Student: What is the target, and where does the binder sit?

Tutor: It is a carboxypeptidase regulatory-like domain-containing protein from Bacteroidales, possibly just one domain of it. The binder, a nanobody, sits against several strands and their neighboring loops. Every structure here is computed, and every verdict on binding comes from a prediction of the interface, not a measurement.

Student: I'll number each chain sequentially, without an antibody scheme.

The target is: MKTSKLFTAFLAILGFQTQSCTEVEEAPDEYGCPYTTFKTNGTVQDENGNKIKGAEVNVNINVIIEREDSTGATHNDTIGQFNKASVSDKKGNYEVAMRGDGYGKFYYEVITNKDGYEPDTIRKEVQSKDLEHLKEGTWGTILKNKIDIVLKKK

The starting nanobody is: DVQLVESGGGLVQAGGSLGLSCAASGTIPSNSLVGWYRQAPGKQREMVATSLGGGNLNYADSAKGRFTISRDNAKNTVYLQMNSLKPEDTAVYYCNYLKFLTRTRGKDYWGQGTQVTVSS

Modelled complex:
Amino acid sequence: MKTSKLFTAFLAILGFQTQSCTEVEEAPDEYGCPYTTFKTNGTVQDENGNKIKGAEVNVNINVIIEREDSTGATHNDTIGQFNKASVSDKKGNYEVAMRGDGYGKFYYEVITNKDGYEPDTIRKEVQSKDLEHLKEGTWGTILKNKIDIVLKKK
Amino acid sequence: DVQLVESGGGLVQAGGSLGLSCAASGTIPSNSLVGWYRQAPGKQREMVATSLGGGNLNYADSAKGRFTISRDNAKNTVYLQMNSLKPEDTAVYYCNYLKFLTRTRGKDYWGQGTQVTVSS
Repeated sequence: MKTSKLFTAFLAILGFQTQSCTEVEEAPDEYGCPYTTFKTNGTVQDENGNKIKGAEVNVNINVIIEREDSTGATHNDTIGQFNKASVSDKKGNYEVAMRGDGYGKFYYEVITNKDGYEPDTIRKEVQSKDLEHLKEGTWGTILKNKIDIVLKKK
Repeated sequence: DVQLVESGGGLVQAGGSLGLSCAASGTIPSNSLVGWYRQAPGKQREMVATSLGGGNLNYADSAKGRFTISRDNAKNTVYLQMNSLKPEDTAVYYCNYLKFLTRTRGKDYWGQGTQVTVSS
């Protein structure tokens, strides 16, 4: 990605249909508006498989689109940036959910910290087709990414 | 093709406020990316604020806390409220809509711009 700064796009229209939705509502109107939720979940364990409680899992998702300039040349831009954290429970489970977008490529950076352990960073680039799709109500889609984390003791 | 027309620019004293509007001739999808960019003389066009689907807002560091992007999808209109204006905010301000060509590619549509001039 040569130009990492970042103007970025999202598309609801497939060229023949357009839905107009109010941006101020979390819930859809009578006809609904498609929306996407990024859900990242998994477990935090040590190298022996022991579950780790209290690990802070910070999920950062950059949404990347290829943009054409006026000359027809293209470059990649980050069009959205979503960041949220959660803490692993006594079973080592974590879950981070945040409203996102269904278009673009998704660059995940998951950073996990726990006292006594080396920080862990996982980086993955995926597209919508590579994630599990779950329905959320009539017009919501959950893009689920399962990311299991193994921490190494200092 | 969507046409974008900006309005609301003008001359304002430092510390003042301006509201910009961008009217679109066609429907802009509610989950699309829209934004405001600016270009000062001798500089490259830079992002000021974007709204991705209305829920993911991004601001340039120079605009944070002073500028607010919003959109009214029923009116096909995008707004930029600019408060606490500084002389360095002087620029031509452009409305932008990115139309997706595929799930991973898009094409920008630009307005013709509106001049904002902030005097000392």

What happens with Asn31Asp, Leu33Ile and Arg103Pro in the binder?

Tutor: In CDR1, Asn31 has no stable contact and Leu33 rests on target Ile79. CDR3's Arg103 lies against target Tyr103 and hydrogen-bonds to the backbones of target Gly102 and Gly104. Predicted binding is essentially unchanged, so the parent sequence, our best so far, stays.

In a shifted pose, Asp31 hydrogen-bonds to and packs against Tyr103, and binder Asn58 bonds to Ile79's backbone. But Ile33 only grazes Ile79, and Pro103 keeps just the Gly104 bond. These changes may cancel out.

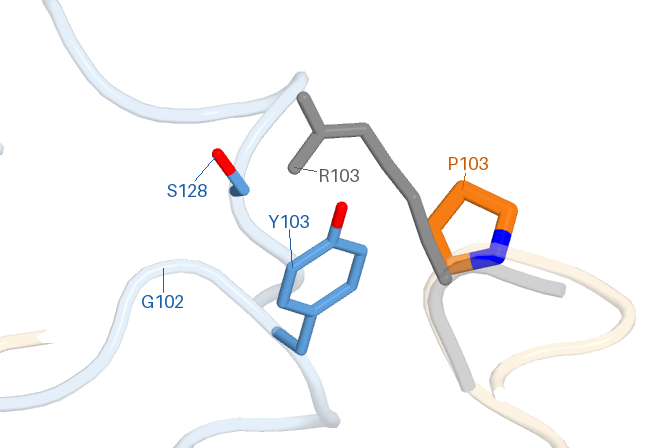
Arg103Pro near target Gly102, Tyr103 and Ser128, with the old side chain gray, the new one orange and target residues blue. These views use one predicted model apiece and draw its polar contacts as dashes; only those that persist from model to model count as bonds in the text.

Student: What about Asn56Arg, Arg103Pro and Arg105Lys?

Tutor: CDR2's Asn56 touches target Phe82, Arg103 has the contacts just described, and Arg105 lies along target Glu66 and forms a salt bridge with Glu68. This mutant brings a predicted gain and becomes the parent sequence.

The pose moves. Arg56 keeps Phe82 while adding a hydrogen bond to Ile79's backbone and a salt bridge to target Asp101. Binder Lys105 preserves the arginine's contacts, and Pro103 retains the Gly104 bond. A long, positive side chain reaching Asp101 is a plausible cause, though the mutations arrive together.

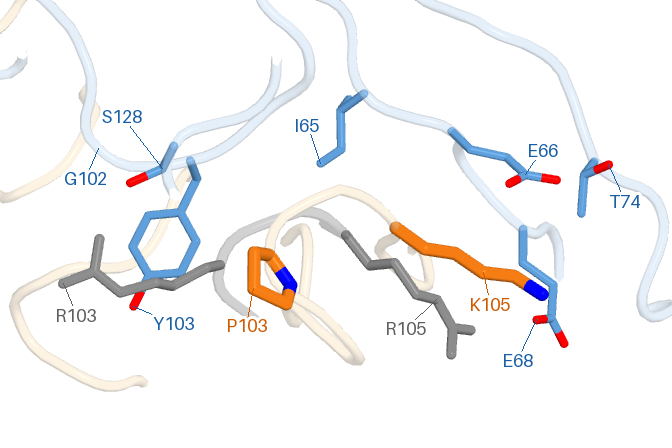
Arg103Pro and Arg105Lys near target Glu66, Glu68 and Tyr103.

Student: And Leu57Met, Pro103Ser and Thr104Tyr?

Tutor: Leu57 has no consistent partner, and Pro103 makes its backbone bond. Thr104 pairs its backbone with Glu66 and nestles against target Gly104, Lys105 and Gln127. The result is a predicted loss.

Despite a shifted pose, all three positions keep the same contacts, and Asn31 adds packing on Tyr103. The contacts leave the loss unexplained.

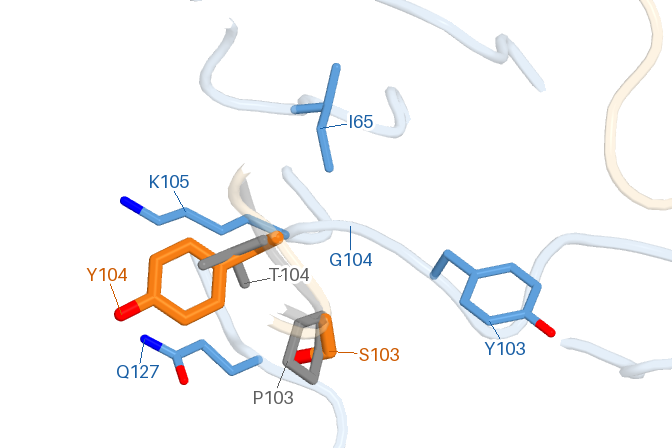
Thr104Tyr and Pro103Ser near target Gly104, Lys105 and Gln127.

Student: Suppose Thr104Tyr comes with Lys99Leu instead?

Tutor: CDR3's Lys99 makes no lasting target contact, while Thr104 sits as before. Here the predicted loss is large, and the binder cannot be placed with confidence. Both mutants with tyrosine at 104 fare worse, so its ring may be too bulky, but neither tests it alone.

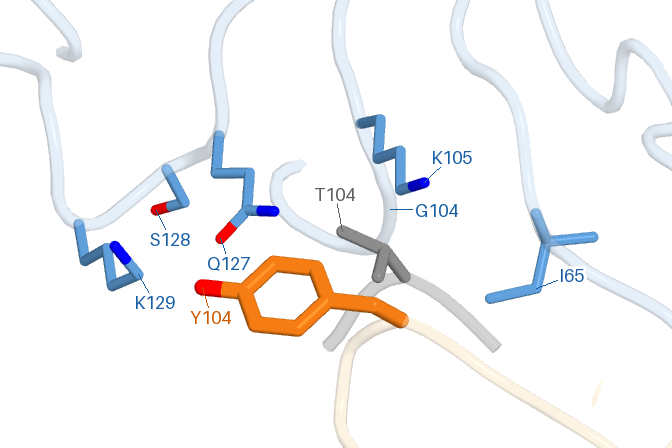
Thr104Tyr near target Gly104, Lys105 and Gln127.

Student: How do Asn31Asp and Thr104Val fare?

Tutor: In this parent sequence, Asn31 hydrogen-bonds to target Tyr103, and Thr104 still meets Glu66, Gly104, Lys105 and Gln127. The pair yields a predicted gain, and both mutations are carried forward.

With the pose adjusted, Asp31 keeps the hydrogen bond and also packs against Tyr103. Val104 keeps all of threonine's contacts. Valine is similar in shape, with a methyl replacing the hydroxyl, which may suit the nonpolar stretches of the surrounding target side chains. Either mutation could be responsible.

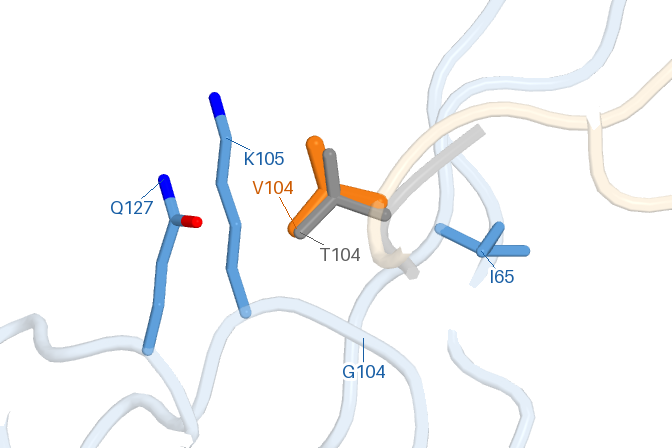
Thr104Val near target Ile65, Gly104, Lys105 and Gln127.

Student: What do Asp31Gln and Tyr59Val do?

Tutor: Asp31 holds target Tyr103, whereas Tyr59 has no regular partner. A predicted loss follows.

Gln31 leaves Tyr103 for target Pro34, touching it and bonding to its backbone, and Val59 finds no steady contact. The shorter aspartate may fit Tyr103 better, although losing Tyr59 could affect the nanobody itself.

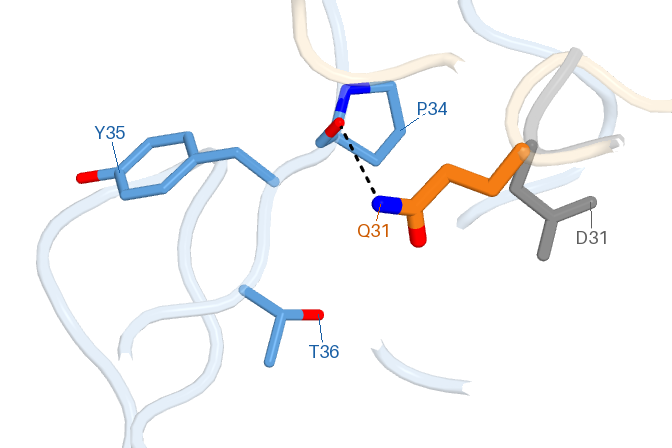
Asp31Gln near target Pro34, Tyr35 and Thr36, with the old binder laid onto the new pose.

Student: What about Phe100Gln and Gly106Ser in CDR3?

Tutor: Phe100 lies against target Ile65 and Tyr103. Gly106 makes backbone hydrogen bonds with Glu66 and Glu68, as neighboring strands do in a sheet. This mutant suffers a large predicted loss.

No reliable pose emerges, so I can only infer why. Polar glutamine poorly replaces a ring on a hydrophobic patch, and serine may crowd the backbone pairing.

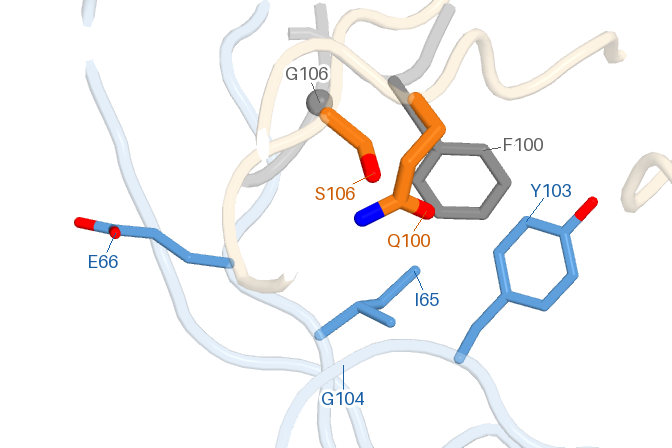
Gly106Ser and Phe100Gln near target Ile65, Glu66 and Tyr103.

Student: And Tyr59Trp, Phe100Gly and Leu101Lys?

Tutor: Tyr59 has no stable target contact, Phe100 covers Ile65 and Tyr103, and Leu101 just brushes Glu68. The predicted loss is again large, with no trustworthy placement. Gly106 is intact here, so stripping away the ring at 100 is a reasonable suspect, though the other mutations may contribute.

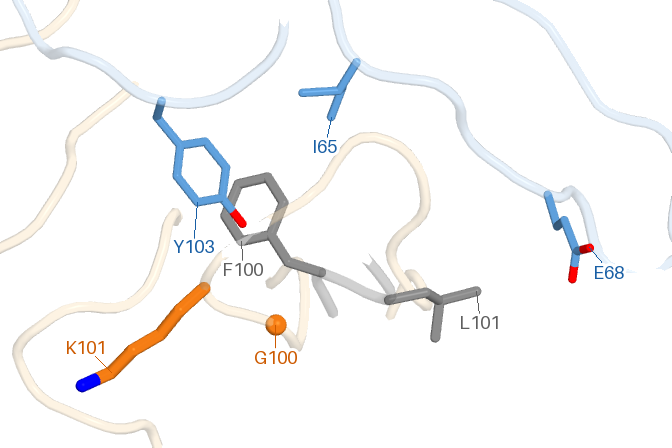
Phe100Gly and Leu101Lys near target Ile65, Glu68 and Tyr103.

Student: How about Phe100Ile with Gly106Asn?

Tutor: These replace the ring on Ile65 and Tyr103 and the glycine paired with Glu66 and Glu68. They give a large predicted loss and an uncertain pose. Isoleucine is hydrophobic but lacks a flat aromatic face, while asparagine adds bulk where there was no side chain. Either might matter.

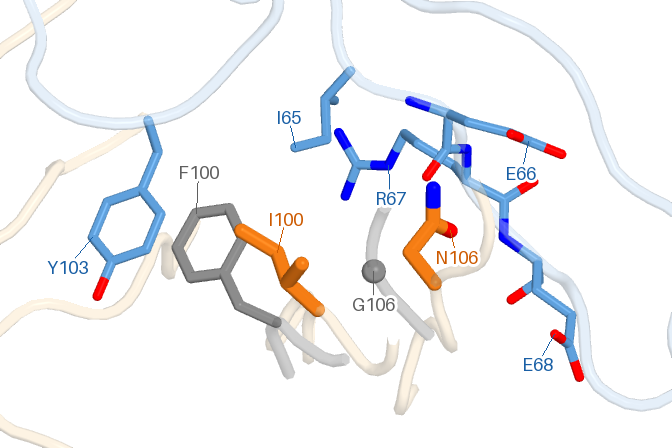
Phe100Ile and Gly106Asn near target Ile65, Glu66, Glu68 and Tyr103, with the mutant laid onto the earlier design's pose.

Student: What if Arg56Asn, Val104Thr and Lys105Arg restore three starting residues?

Tutor: Arg56 engages target Ile79, Phe82 and Asp101. Val104 meets target Glu66, Gly104, Lys105 and Gln127, and binder Lys105 lies on both glutamates, salt-bridging Glu68. Reverting them causes a large predicted loss.

The binder shifts. Asn56 keeps only Phe82, Thr104 loses target Lys105 and Gln127, and Arg105 retains the salt bridge but packs only on Glu66. Binder Leu98 also leaves Ile65. Leu52 picks up Ile79 and Phe82, and Phe100 reaches Ile79, but that apparently cannot compensate. This supports the three replaced residues as a group.

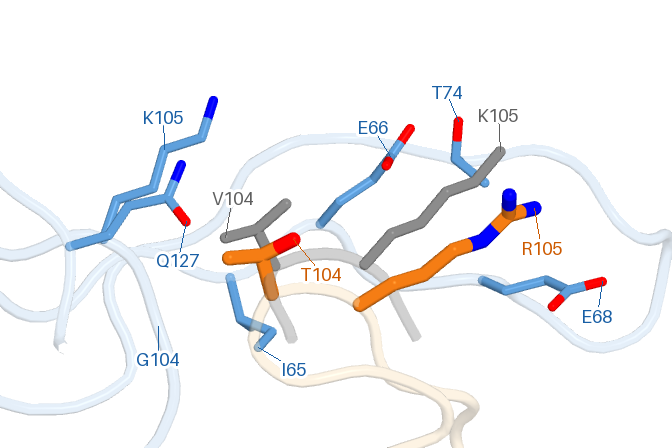
Val104Thr and Lys105Arg near target Glu66, Glu68, Lys105 and Gln127.

Student: What comes of Asp31Gly, Phe100Leu and Gly106Tyr?

Tutor: Asp31 and Phe100 both contact target Tyr103, Phe100 also touches Ile65, and Gly106 pairs with the glutamates' backbones. The predicted loss is large, leaving no dependable pose. The mutant probably weakens both holds on Tyr103 while putting a big ring into a close backbone pairing.

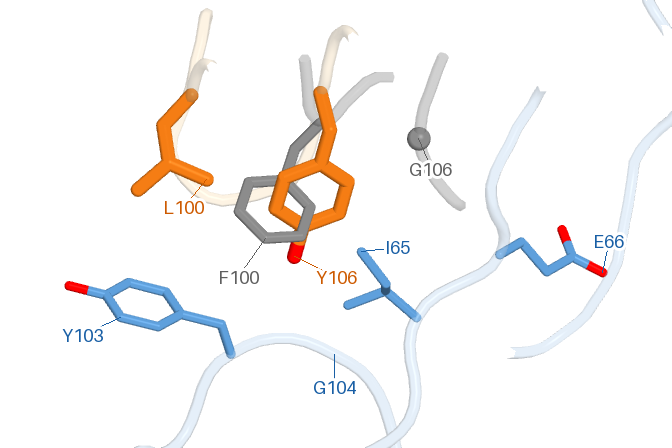
Gly106Tyr and Phe100Leu near target Ile65, Glu66 and Tyr103.

Student: And Gly54Pro, Phe100Gly and Gly106Ser?

Tutor: CDR2's Gly54 has no persistent contact, while Phe100 and Gly106 sit as just described. Together they produce a large predicted loss, and the placement is unresolved. Proline could distort CDR2, but the other two mutations have each appeared in mutants with similar losses, so it need not be the cause.

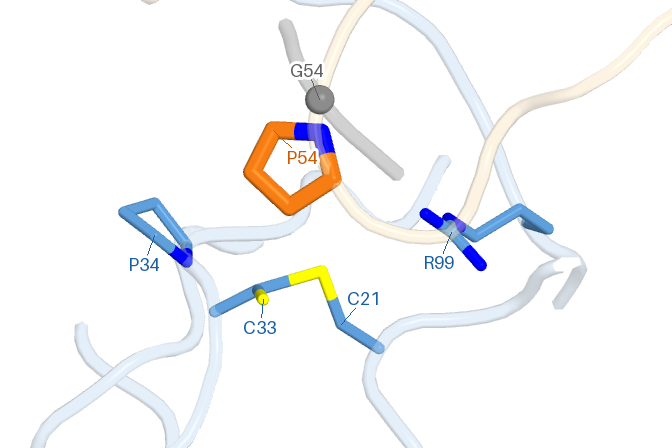
Gly54Pro near target Cys21, Cys33, Pro34 and Arg99, with the mutant laid onto the earlier design's pose.

Student: What happens with Arg56Gly and Asn96Gly?

Tutor: Arg56 spans Ile79, Phe82 and Asp101, and Asn96 hydrogen-bonds to target Arg67. Removing both side chains leads to a large predicted loss, without a convincing pose. Polar anchors presumably vanish from two parts of the site, and the glycines may loosen the binder's backbone.

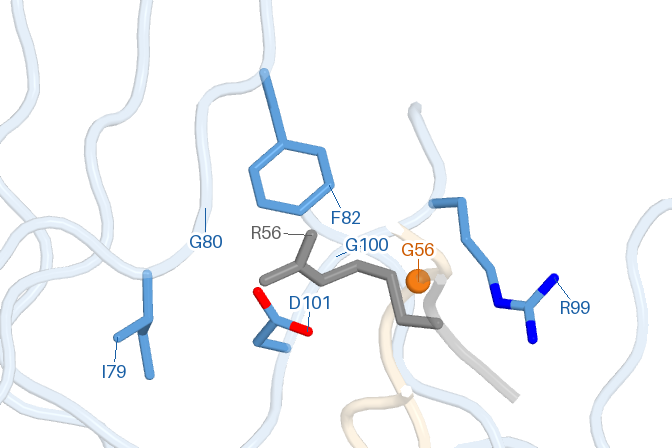
Arg56Gly near target Ile79, Phe82 and Asp101.

Student: What about Arg56Gln with Leu57Pro?

Tutor: Arg56 has those same partners, and Leu57 lightly touches target Gln19. This too is a large predicted loss with no settled pose. Glutamine cannot form the Asp101 salt bridge, and proline may strain the backbone. Asparagine, glycine and glutamine at 56 all accompany losses, which fits a need for charge and reach, though none is tested alone.

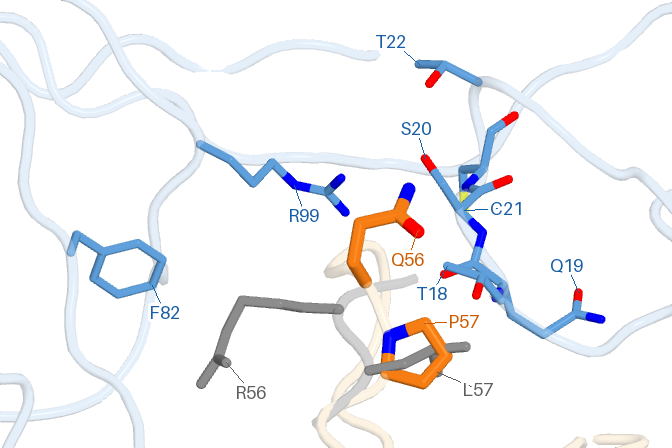
Arg56Gln and Leu57Pro near target Gln19, Phe82 and Arg99, with the mutant laid onto the earlier design's pose.

Student: How do Pro29Glu and Lys107Leu turn out?

Tutor: CDR1's Pro29 has no steady partner, and CDR3's Lys107 only skims Glu68. There is a predicted gain, making this mutant the parent sequence.

The pose shifts, and Leu107 now packs against Glu68, while Glu29 still lacks a stable contact. Leucine may cover the nonpolar part of that glutamate, showing how a neighbor of an acidic residue need not be positive. An indirect effect of Glu29 remains possible.

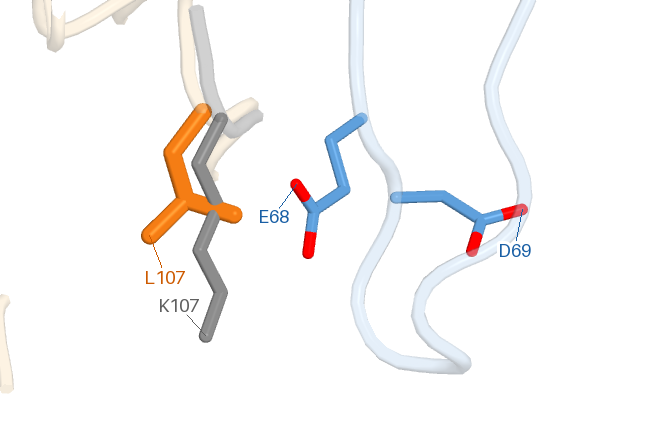
Lys107Leu near target Glu68 and Asp69.

Student: And Leu57His, Gly106Tyr and Leu107Trp?

Tutor: Leu57 now rests on target Glu23, Gly106 pairs with Glu66 and Glu68, and Leu107 lies on Glu68. The outcome is a large predicted loss, with no confident placement. Phe100 is intact, so two adjacent rings crowding the strand pairing is a plausible explanation, although His57 could contribute.

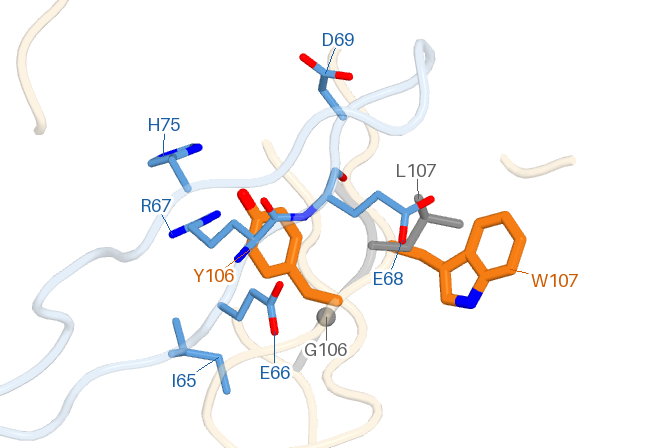
Gly106Tyr and Leu107Trp near target Glu66, Arg67, Glu68 and Asp69, with the mutant laid onto the earlier design's pose.

Student: Which design is best overall?

Tutor: The one carrying Pro29Glu, Asn31Asp, Asn56Arg, Arg103Pro, Thr104Val, Arg105Lys and Lys107Leu. It shows a large predicted gain over the start, and its interface is modelled with confidence.

Its sequence is: DVQLVESGGGLVQAGGSLGLSCAASGTIESDSLVGWYRQAPGKQREMVATSLGGGRLNYADSAKGRFTISRDNAKNTVYLQMNSLKPEDTAVYYCNYLKFLTPVKGLDYWGQGTQVTVSS

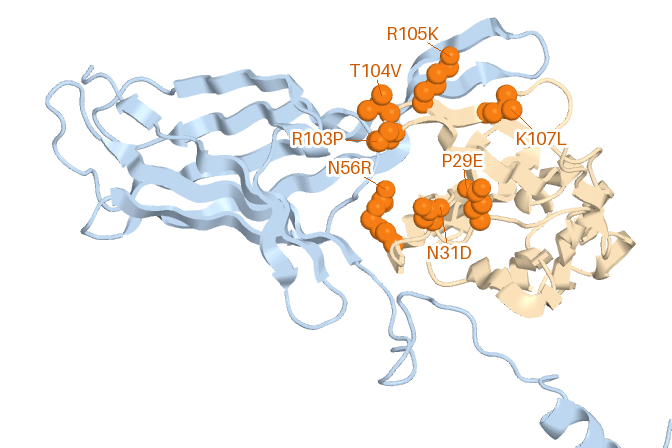
The whole final complex, with the target pale blue, the binder pale orange and side chains that differ from the start as orange spheres.

Student: So what does this target want from a binder?

Tutor: The predictions favor a CDR3 that pairs its backbone with target Glu66 and Glu68, with glycine at binder position 106 and compact valine at 104. Around that pairing, binder Lys105 and Leu107 meet Glu68, while Asn96, Leu98 and Asp108 engage target Arg67.

They also favor aromatic Phe100 against target Ile65 and Tyr103, a short polar Asp31 on that same tyrosine, Leu33 on Ile79, and long, positive Arg56 reaching Ile79, Phe82 and Asp101.

They argue against replacing Phe100, adding any side chain at 106, putting tyrosine at 104, or using short or neutral residues at 56. Because every mutant combines mutations, the evidence is firmer for these patterns than for any single residue.